# Side-chain swaps in a nanobody designed against pyridoxamine 5'-phosphate oxidase

The target is a pyridoxamine 5'-phosphate oxidase from Chloroflexota, possibly a single domain of it: MNAIAEARSLKLTTTGRRSGKPHTVTLWFVPHQGRIYVSTNDFQRRDWCRNILACPEVRVVVGGVEMDGTARPVDNPAQRDEIKRLRYERYRGGFMGMAKLFIEISPQDA

The starting nanobody is: QVQLQESGGGLVQAGGSLRLSCAASGNSISYDNMGWYRQAPGKEREFVAAIGYDGSTRYADSVKGRFTISRDNAKNTVYLQMNSLKPEDTAVYYCASEESPYWGQGTQVTVSS

A model of the two together, with the target as the first chain:
Amino acid sequence: MNAIAEARSLKLTTTGRRSGKPHTVTLWFVPHQGRIYVSTNDFQRRDWCRNILACPEVRVVVGGVEMDGTARPVDNPAQRDEIKRLRYERYRGGFMGMAKLFIEISPQDA
Amino acid sequence: QVQLQESGGGLVQAGGSLRLSCAASGNSISYDNMGWYRQAPGKEREFVAAIGYDGSTRYADSVKGRFTISRDNAKNTVYLQMNSLKPEDTAVYYCASEESPYWGQGTQVTVSS
Repeated sequence: MNAIAEARSLKLTTTGRRSGKPHTVTLWFVPHQGRIYVSTNDFQRRDWCRNILACPEVRVVVGGVEMDGTARPVDNPAQRDEIKRLRYERYRGGFMGMAKLFIEISPQDA
Repeated sequence: QVQLQESGGGLVQAGGSLRLSCAASGNSISYDNMGWYRQAPGKEREFVAAIGYDGSTRYADSVKGRFTISRDNAKNTVYLQMNSLKPEDTAVYYCASEESPYWGQGTQVTVSS
């Protein structure tokens, strides 16, 4: 918990939609209630987002901890507002509060 | 994968203007929220301005009315127009993506009295 809470970024590995090969990006994130939230602004235009929509199983490395998980869009508007607020507070404002769309990563073994 | 290159800094007298550019390569920034931060010697990086992929903007109180952030998605570039510059605006200016923690090298802005 503490190592994940103190980390500022994570590495997210998705399965390439066309290639089947791993695709890794580094993202800002917010941990909340045992889950991890990363930002996107269009599910269809980021390769890592398109990969998740085709294959929701992902691998995450954060704070030295490696885990498998399942990724899905956050569809509930009230949940999106809550995560947006937590992200703003975590990163002390700035552009971090401008994110509007999120993907929830639920760890498999948490 | 995205690489950010800031430019346009320099030495300018108080009251003067500069326009900073942030050119991105390796990935499109069209669907990113982008921002400018600055860091003066001995201080932490602080937020300056942000522009959403939807065109919305946000500014730190200290720069409102003087700085304007804009973007040109066709050029994969973000700009910061800085007017009415003050000595306290002296810093290295960095652009960054809201999605990913990739920083550019920064560009020095020095405002003399």

The site comprises a strand and adjoining loop (Val25 to Trp28), a polar region (Ser39 to Asn41, Arg45, Arg46 and Trp48), and a largely nonpolar loop (Gly93 to Met98), with Ser9 and Arg87 also contributing. Residues are numbered sequentially along each chain, not by an antibody scheme. All structures are modeled, and every verdict on binding is a prediction rather than a measurement. Each variant is built on, and compared with, the best design so far, called the incumbent.

Variant 1. Gly52Arg with Ser97Thr is predicted to improve binding. In CDR2, Gly52 only grazes target Met98, whereas arginine hydrogen-bonds to its backbone and lies against both it and target Lys100, despite the lysine's like charge. In CDR3, Thr97 loses the backbone hydrogen bond that serine makes to target Trp28, and binder Asp54 gives up its salt bridge to Lys100. Arginine's reach may outweigh these losses, although neither swap is tested alone. Both are carried forward.

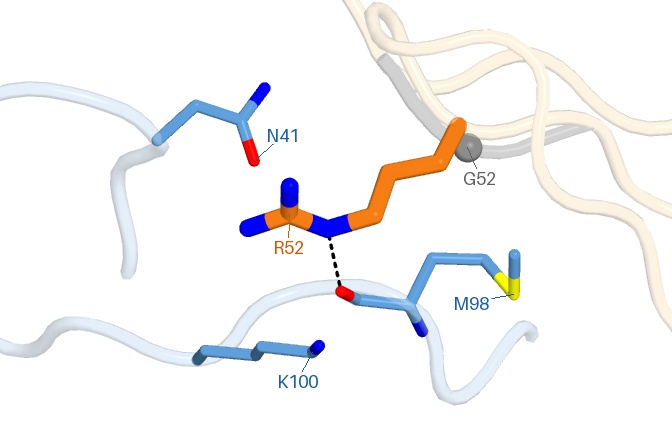
Gly52Arg is shown with target Asn41, Met98 and Lys100, with the old side chain gray, the new one orange and target residues blue. In every panel, a dashed line is a polar contact in that particular model; a bond that most other predictions lack is treated as absent in the text.

Variant 2. Asn33Ser with Ser100Gly comes out behind in the prediction. Serine at CDR1 position 33 keeps the hydrogen bond to target Asn41 but no longer reaches target Met98. Glycine in CDR3 keeps a backbone bond to target Trp28 but lacks the hydroxyl that bonds to the backbone of target Thr26. Either truncation could be responsible, and both are discarded.

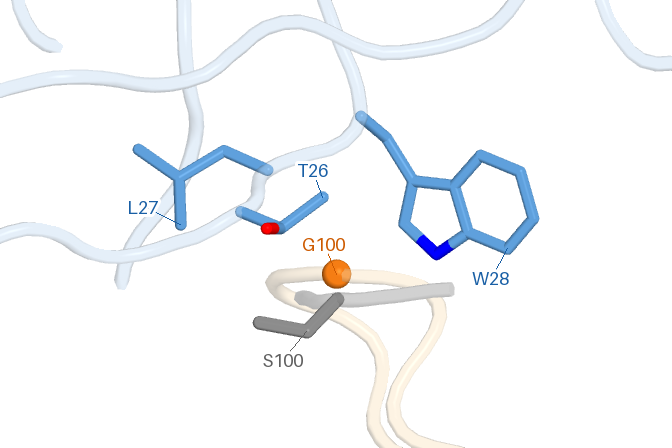
Ser100Gly is shown with target Thr26, Leu27 and Trp28.

Variant 3. Met34Gln with Tyr102Ser is strongly disfavored by the calculation. Met34 in CDR1 and its replacement only skim the target's nonpolar loop, while Tyr102 in CDR3 loses a marginal contact with target Thr26. These changes explain little. Binder residues 31 and 33 also lose hydrogen bonds to target Asn41, so the cost may be indirect, perhaps because position 34 usually points into the nanobody core, where a polar amide fits poorly.

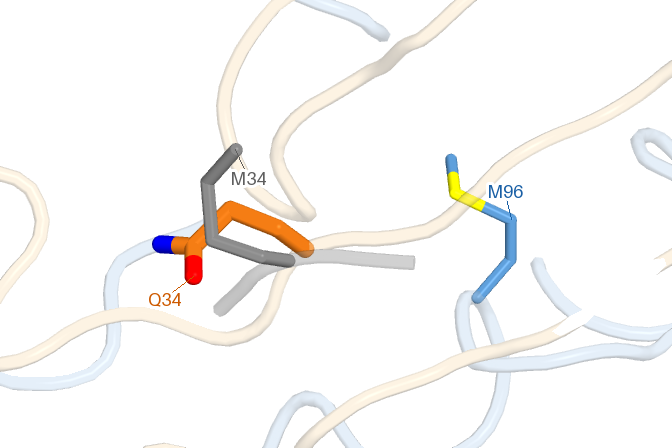
Met34Gln is shown with target Met96.

Variant 4. Tyr31Glu is predicted to boost binding. Tyrosine at this CDR1 position hydrogen-bonds to target Arg45 and rests against it. Glutamate forms a salt bridge with Arg45, also contacts target Arg46, and retains the backbone bond to target Asn41. A negative charge appears to suit this pair of arginines better than a neutral ring does. Glu31 joins the incumbent.

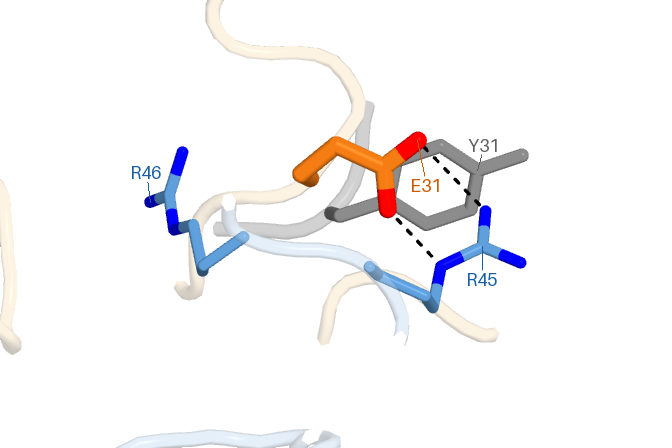
Tyr31Glu is shown with target Arg45 and Arg46.

Variant 5. Glu31Tyr with Arg58Ile falls far behind in the prediction. Restoring tyrosine removes the salt bridge to target Arg45, the contact with Arg46 and, in this model, the backbone bond to Asn41. In CDR2, isoleucine still touches target Met98 but cannot replace arginine's hydrogen bond to the backbone of target Met96. Undoing the previous gain probably accounts for part of the drop, and isoleucine's share is unknown.

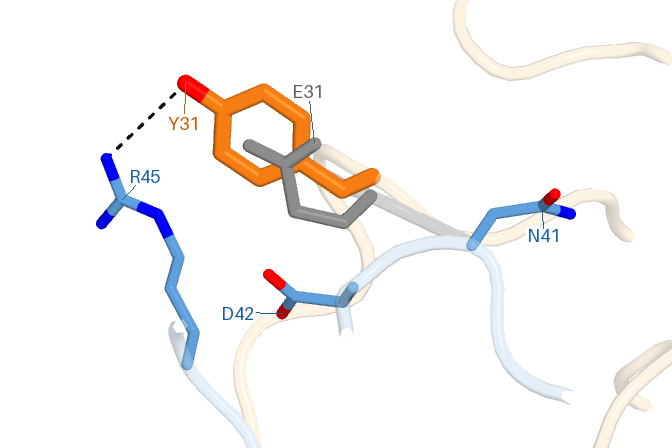
Glu31Tyr is shown with target Asn41, Asp42 and Arg45, the old binder superimposed on the new pose.

Variant 6. Arg52Phe with Glu98Val is predicted to impair binding severely. In the incumbent, Arg52 hydrogen-bonds to the backbone of target Met98, and Glu98 in CDR3 bonds to the backbone of target Gly97, Met98 and Ala99. Neither replacement side chain can form such bonds, which may be the problem. The model finds no reliable placement for this variant, so its contacts cannot be described.

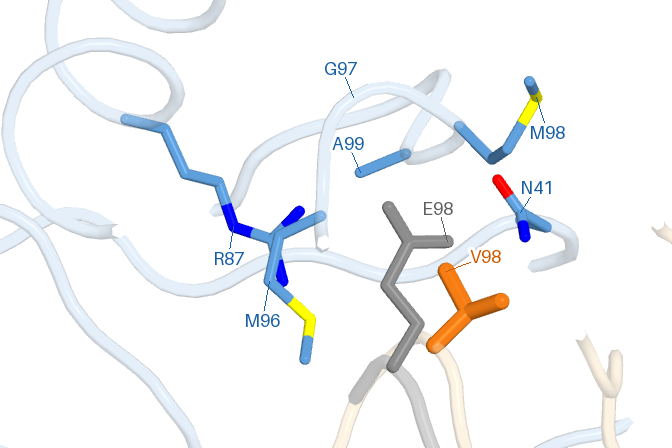
Glu98Val is shown with target Asn41, Arg87, Met96, Gly97, Met98 and Ala99.

Variant 7. The calculation disfavors Pro101Ala. This CDR3 proline sits against target Ser9, Thr26, Leu27 and Trp28. Alanine frees a backbone amide and gains a backbone-to-backbone hydrogen bond with Thr26, but loses Ser9. In this background, the new bond apparently does not make up for the ring's packing or rigidity, and proline stays.

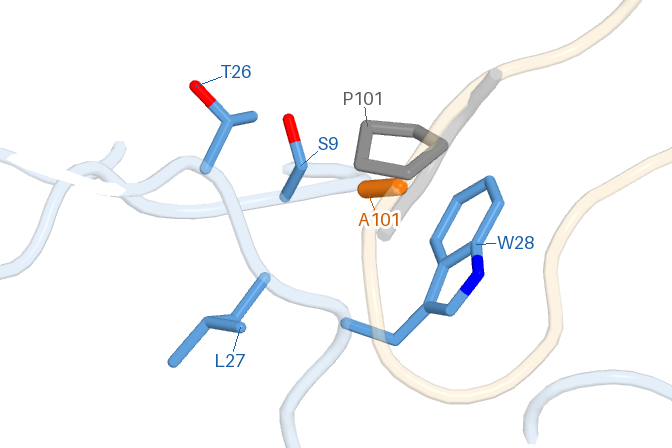
Pro101Ala is shown with target Ser9, Thr26, Leu27 and Trp28.

Variant 8. Tyr53Gly with Tyr102Thr is predicted to diminish binding sharply. Tyr53 in CDR2 lies against target Asn41 and Arg45, and Tyr102 brushes target Thr26, but neither replacement holds a consistent contact. The nanobody shifts, and its Glu31 loses the bonds to Asn41 and Arg45, although its Asp32 now pairs with Arg45. One or both rings may help position the binder.

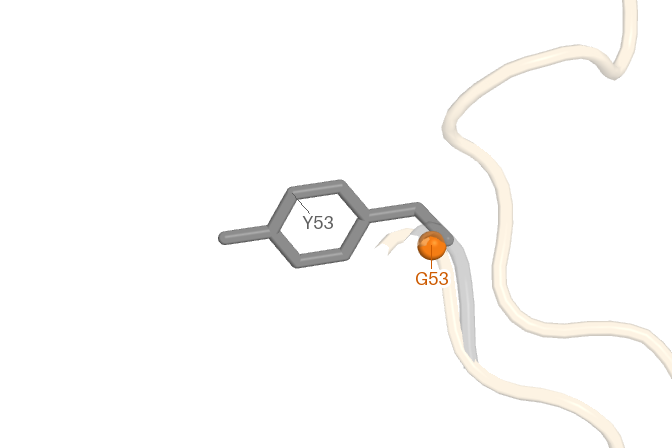
Tyr53Gly is shown with the old binder superimposed on the new pose and no target residue near enough to draw.

Variant 9. Ser100Glu with Pro101Ala comes out ahead in the prediction. Glutamate gives up serine's hydrogen bond to the backbone of target Thr26, keeps the backbone bond to Trp28, and adds a salt bridge to target Arg46. Alanine again bonds to Thr26 through its backbone. Because Pro101Ala alone is disfavored on the same incumbent, the gain points to Glu100, though it may depend on having alanine next door. Both swaps are adopted.

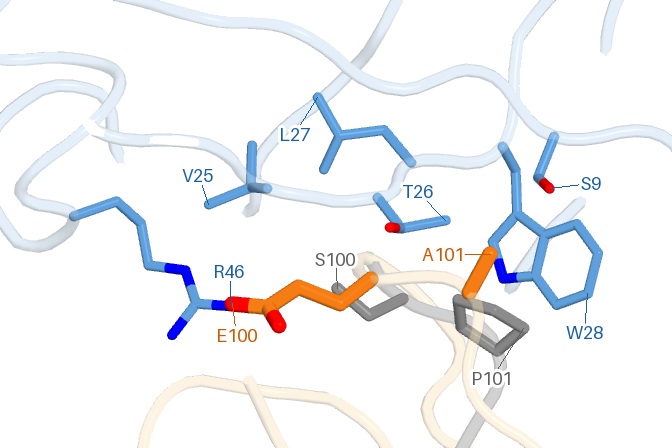
Ser100Glu and Pro101Ala are shown with target Ser9, Val25, Thr26, Leu27, Trp28 and Arg46.

Variant 10. Glu99Phe is predicted to impair binding. This CDR3 glutamate hydrogen-bonds to target Thr40, Trp48 and the backbone of Asn41, and forms a salt bridge with Arg46. Phenylalanine fits against target Ser39, Thr40, Asn41 and Ala99 and gains a backbone bond to Trp28, but loses that entire polar network. The pocket seems to have room for a ring while preferring a carboxylate.

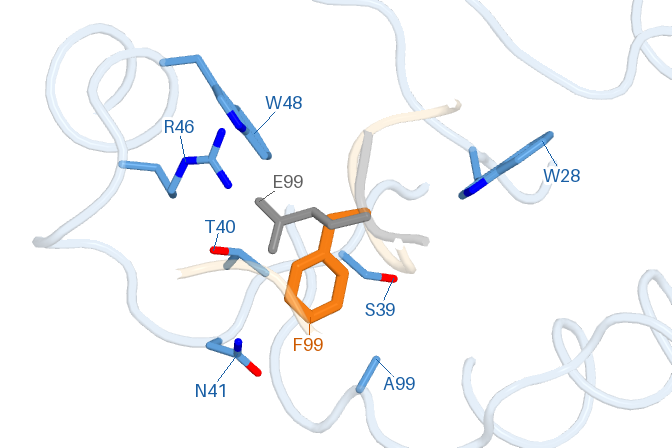
Glu99Phe is shown with target Trp28, Ser39, Thr40, Asn41, Arg46, Trp48 and Ala99.

Variant 11. Tyr53Arg with Arg58His is disfavored by the calculation. Position 53 trades contact with target Asn41 for contact with target Arg45, bringing two positive charges together. His58 keeps target Met98 but loses Phe95 and the hydrogen bond to the backbone of Gly94. Repulsion is a plausible cause, though the two swaps are not separated.

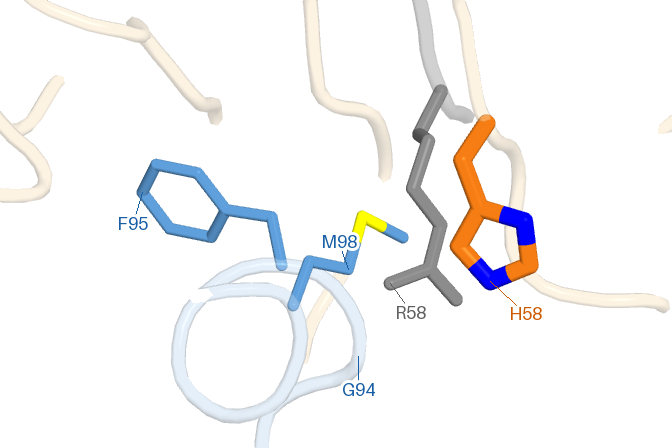
Arg58His is shown with target Gly94, Phe95 and Met98.

Variant 12. Asp32Val with Ala101Asp lands well behind in the prediction. Asp32 in CDR1 only lightly touches target Asn41 and Arg46, while Ala101 fits against target Thr26, Leu27 and Trp28. No dependable pose emerges for the variant. Pressing a charge against that partly nonpolar surface could be costly, as could removing an acid near Arg46.

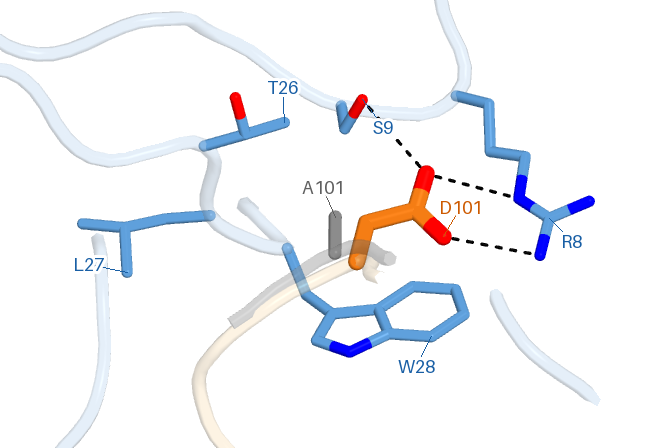
Ala101Asp is shown with target Arg8, Ser9, Thr26, Leu27 and Trp28.

Variant 13. Thr97Leu is predicted to diminish binding greatly. Both residues make the same backbone hydrogen bond to target Trp28, so local contacts do not explain the result. Elsewhere, binder Glu31 and Glu99 lose packing against target Arg46, and binder Asn33 loses its bond to Asn41. The bulkier leucine may disturb how the binding loops sit.

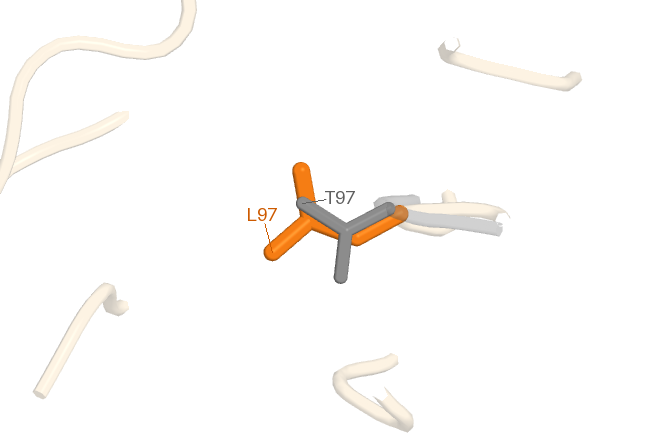
Thr97Leu is shown with no target residue close enough to include.

Variant 14. Asn33Ser, now alone, comes out behind in the prediction. Serine preserves the hydrogen bond to target Asn41 but loses asparagine's contact with target Phe95. As in variant 2, it appears too short to touch the polar region and the nonpolar loop at once.

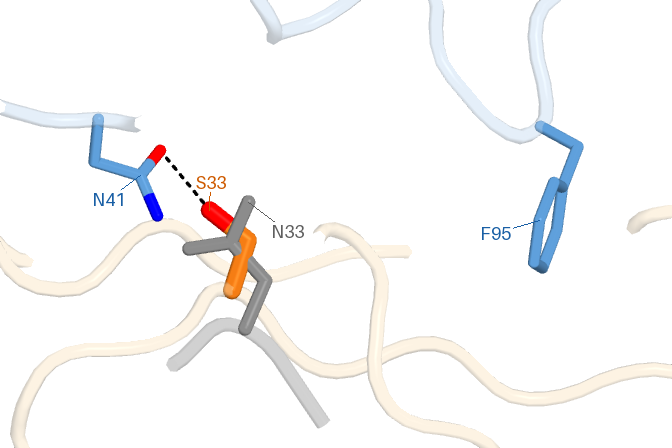
Asn33Ser is shown with target Asn41 and Phe95.

Variant 15. Arg58Tyr leaves predicted binding essentially unchanged. Tyrosine keeps contact with target Met98 but loses Phe95 and the bond to the backbone of Gly94. Those two contacts therefore seem dispensable, at least with a large aromatic residue here. The incumbent keeps arginine.

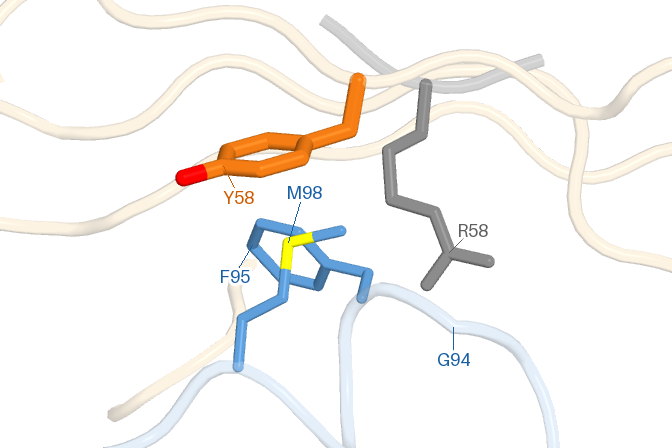
Arg58Tyr is shown with target Gly94, Phe95 and Met98.

Variant 16. The calculation disfavors Arg58Ile with Glu100Ser. Isoleucine loses the same contacts that tyrosine gives up without penalty, while serine keeps the backbone bond to target Trp28 but forfeits the salt bridge to target Arg46. The missing charge is the likelier cause, consistent with variants 7 and 9, although isoleucine may contribute.

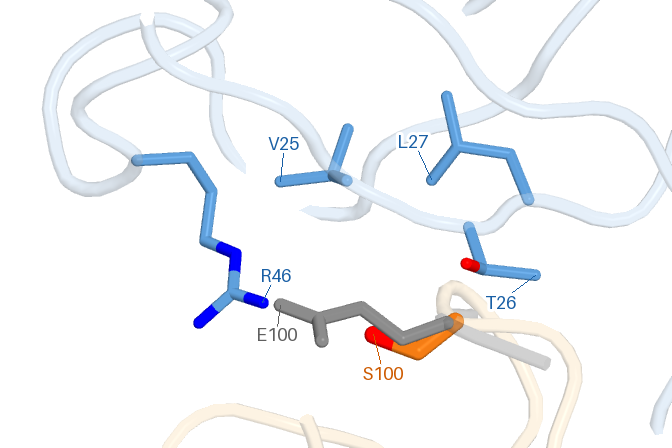
Glu100Ser is shown with target Val25, Thr26, Leu27 and Arg46.

The best design is variant 9, which carries Tyr31Glu, Gly52Arg, Ser97Thr, Ser100Glu and Pro101Ala. It is predicted to bind far better than the starting nanobody, with moderate confidence in the modeled interface. Its sequence is: QVQLQESGGGLVQAGGSLRLSCAASGNSISEDNMGWYRQAPGKEREFVAAIRYDGSTRYADSVKGRFTISRDNAKNTVYLQMNSLKPEDTAVYYCATEEEAYWGQGTQVTVSS

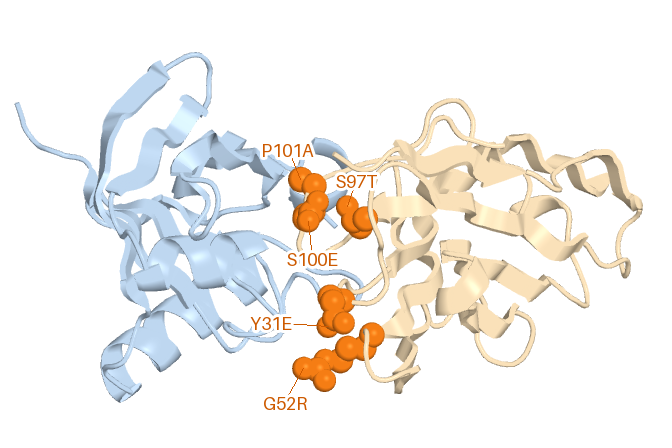
The final complex is shown with the target pale blue, the binder pale orange and the side chains that differ from the start as orange spheres.

Against this target, the predictions most clearly favor acidic side chains facing its two neighboring arginines: binder Glu31 at Arg45, and Glu99 and Glu100 at Arg46. They also favor a CDR3 whose backbone, from positions 97 to 101, hydrogen-bonds to target Thr26 and Trp28, with a compact residue at 97 and a small, uncharged one at 101. Alanine at 101 is favored only together with Glu100.

The target's nonpolar loop is covered in the final model by binder Phe47, Ala50, Arg52, Arg58 and Glu98, with tyrosine an acceptable alternative at 58. Binder Asn33 links that loop to target Asn41 and is preferred over serine.

Single swaps argue against leucine at 97 and phenylalanine at 99. Paired swaps, where blame is less certain, caution against a positive charge at 53, an acid at 101, nonpolar replacements at 32, 52 and 98, a polar one at 34, and removing the tyrosines at 53 and 102.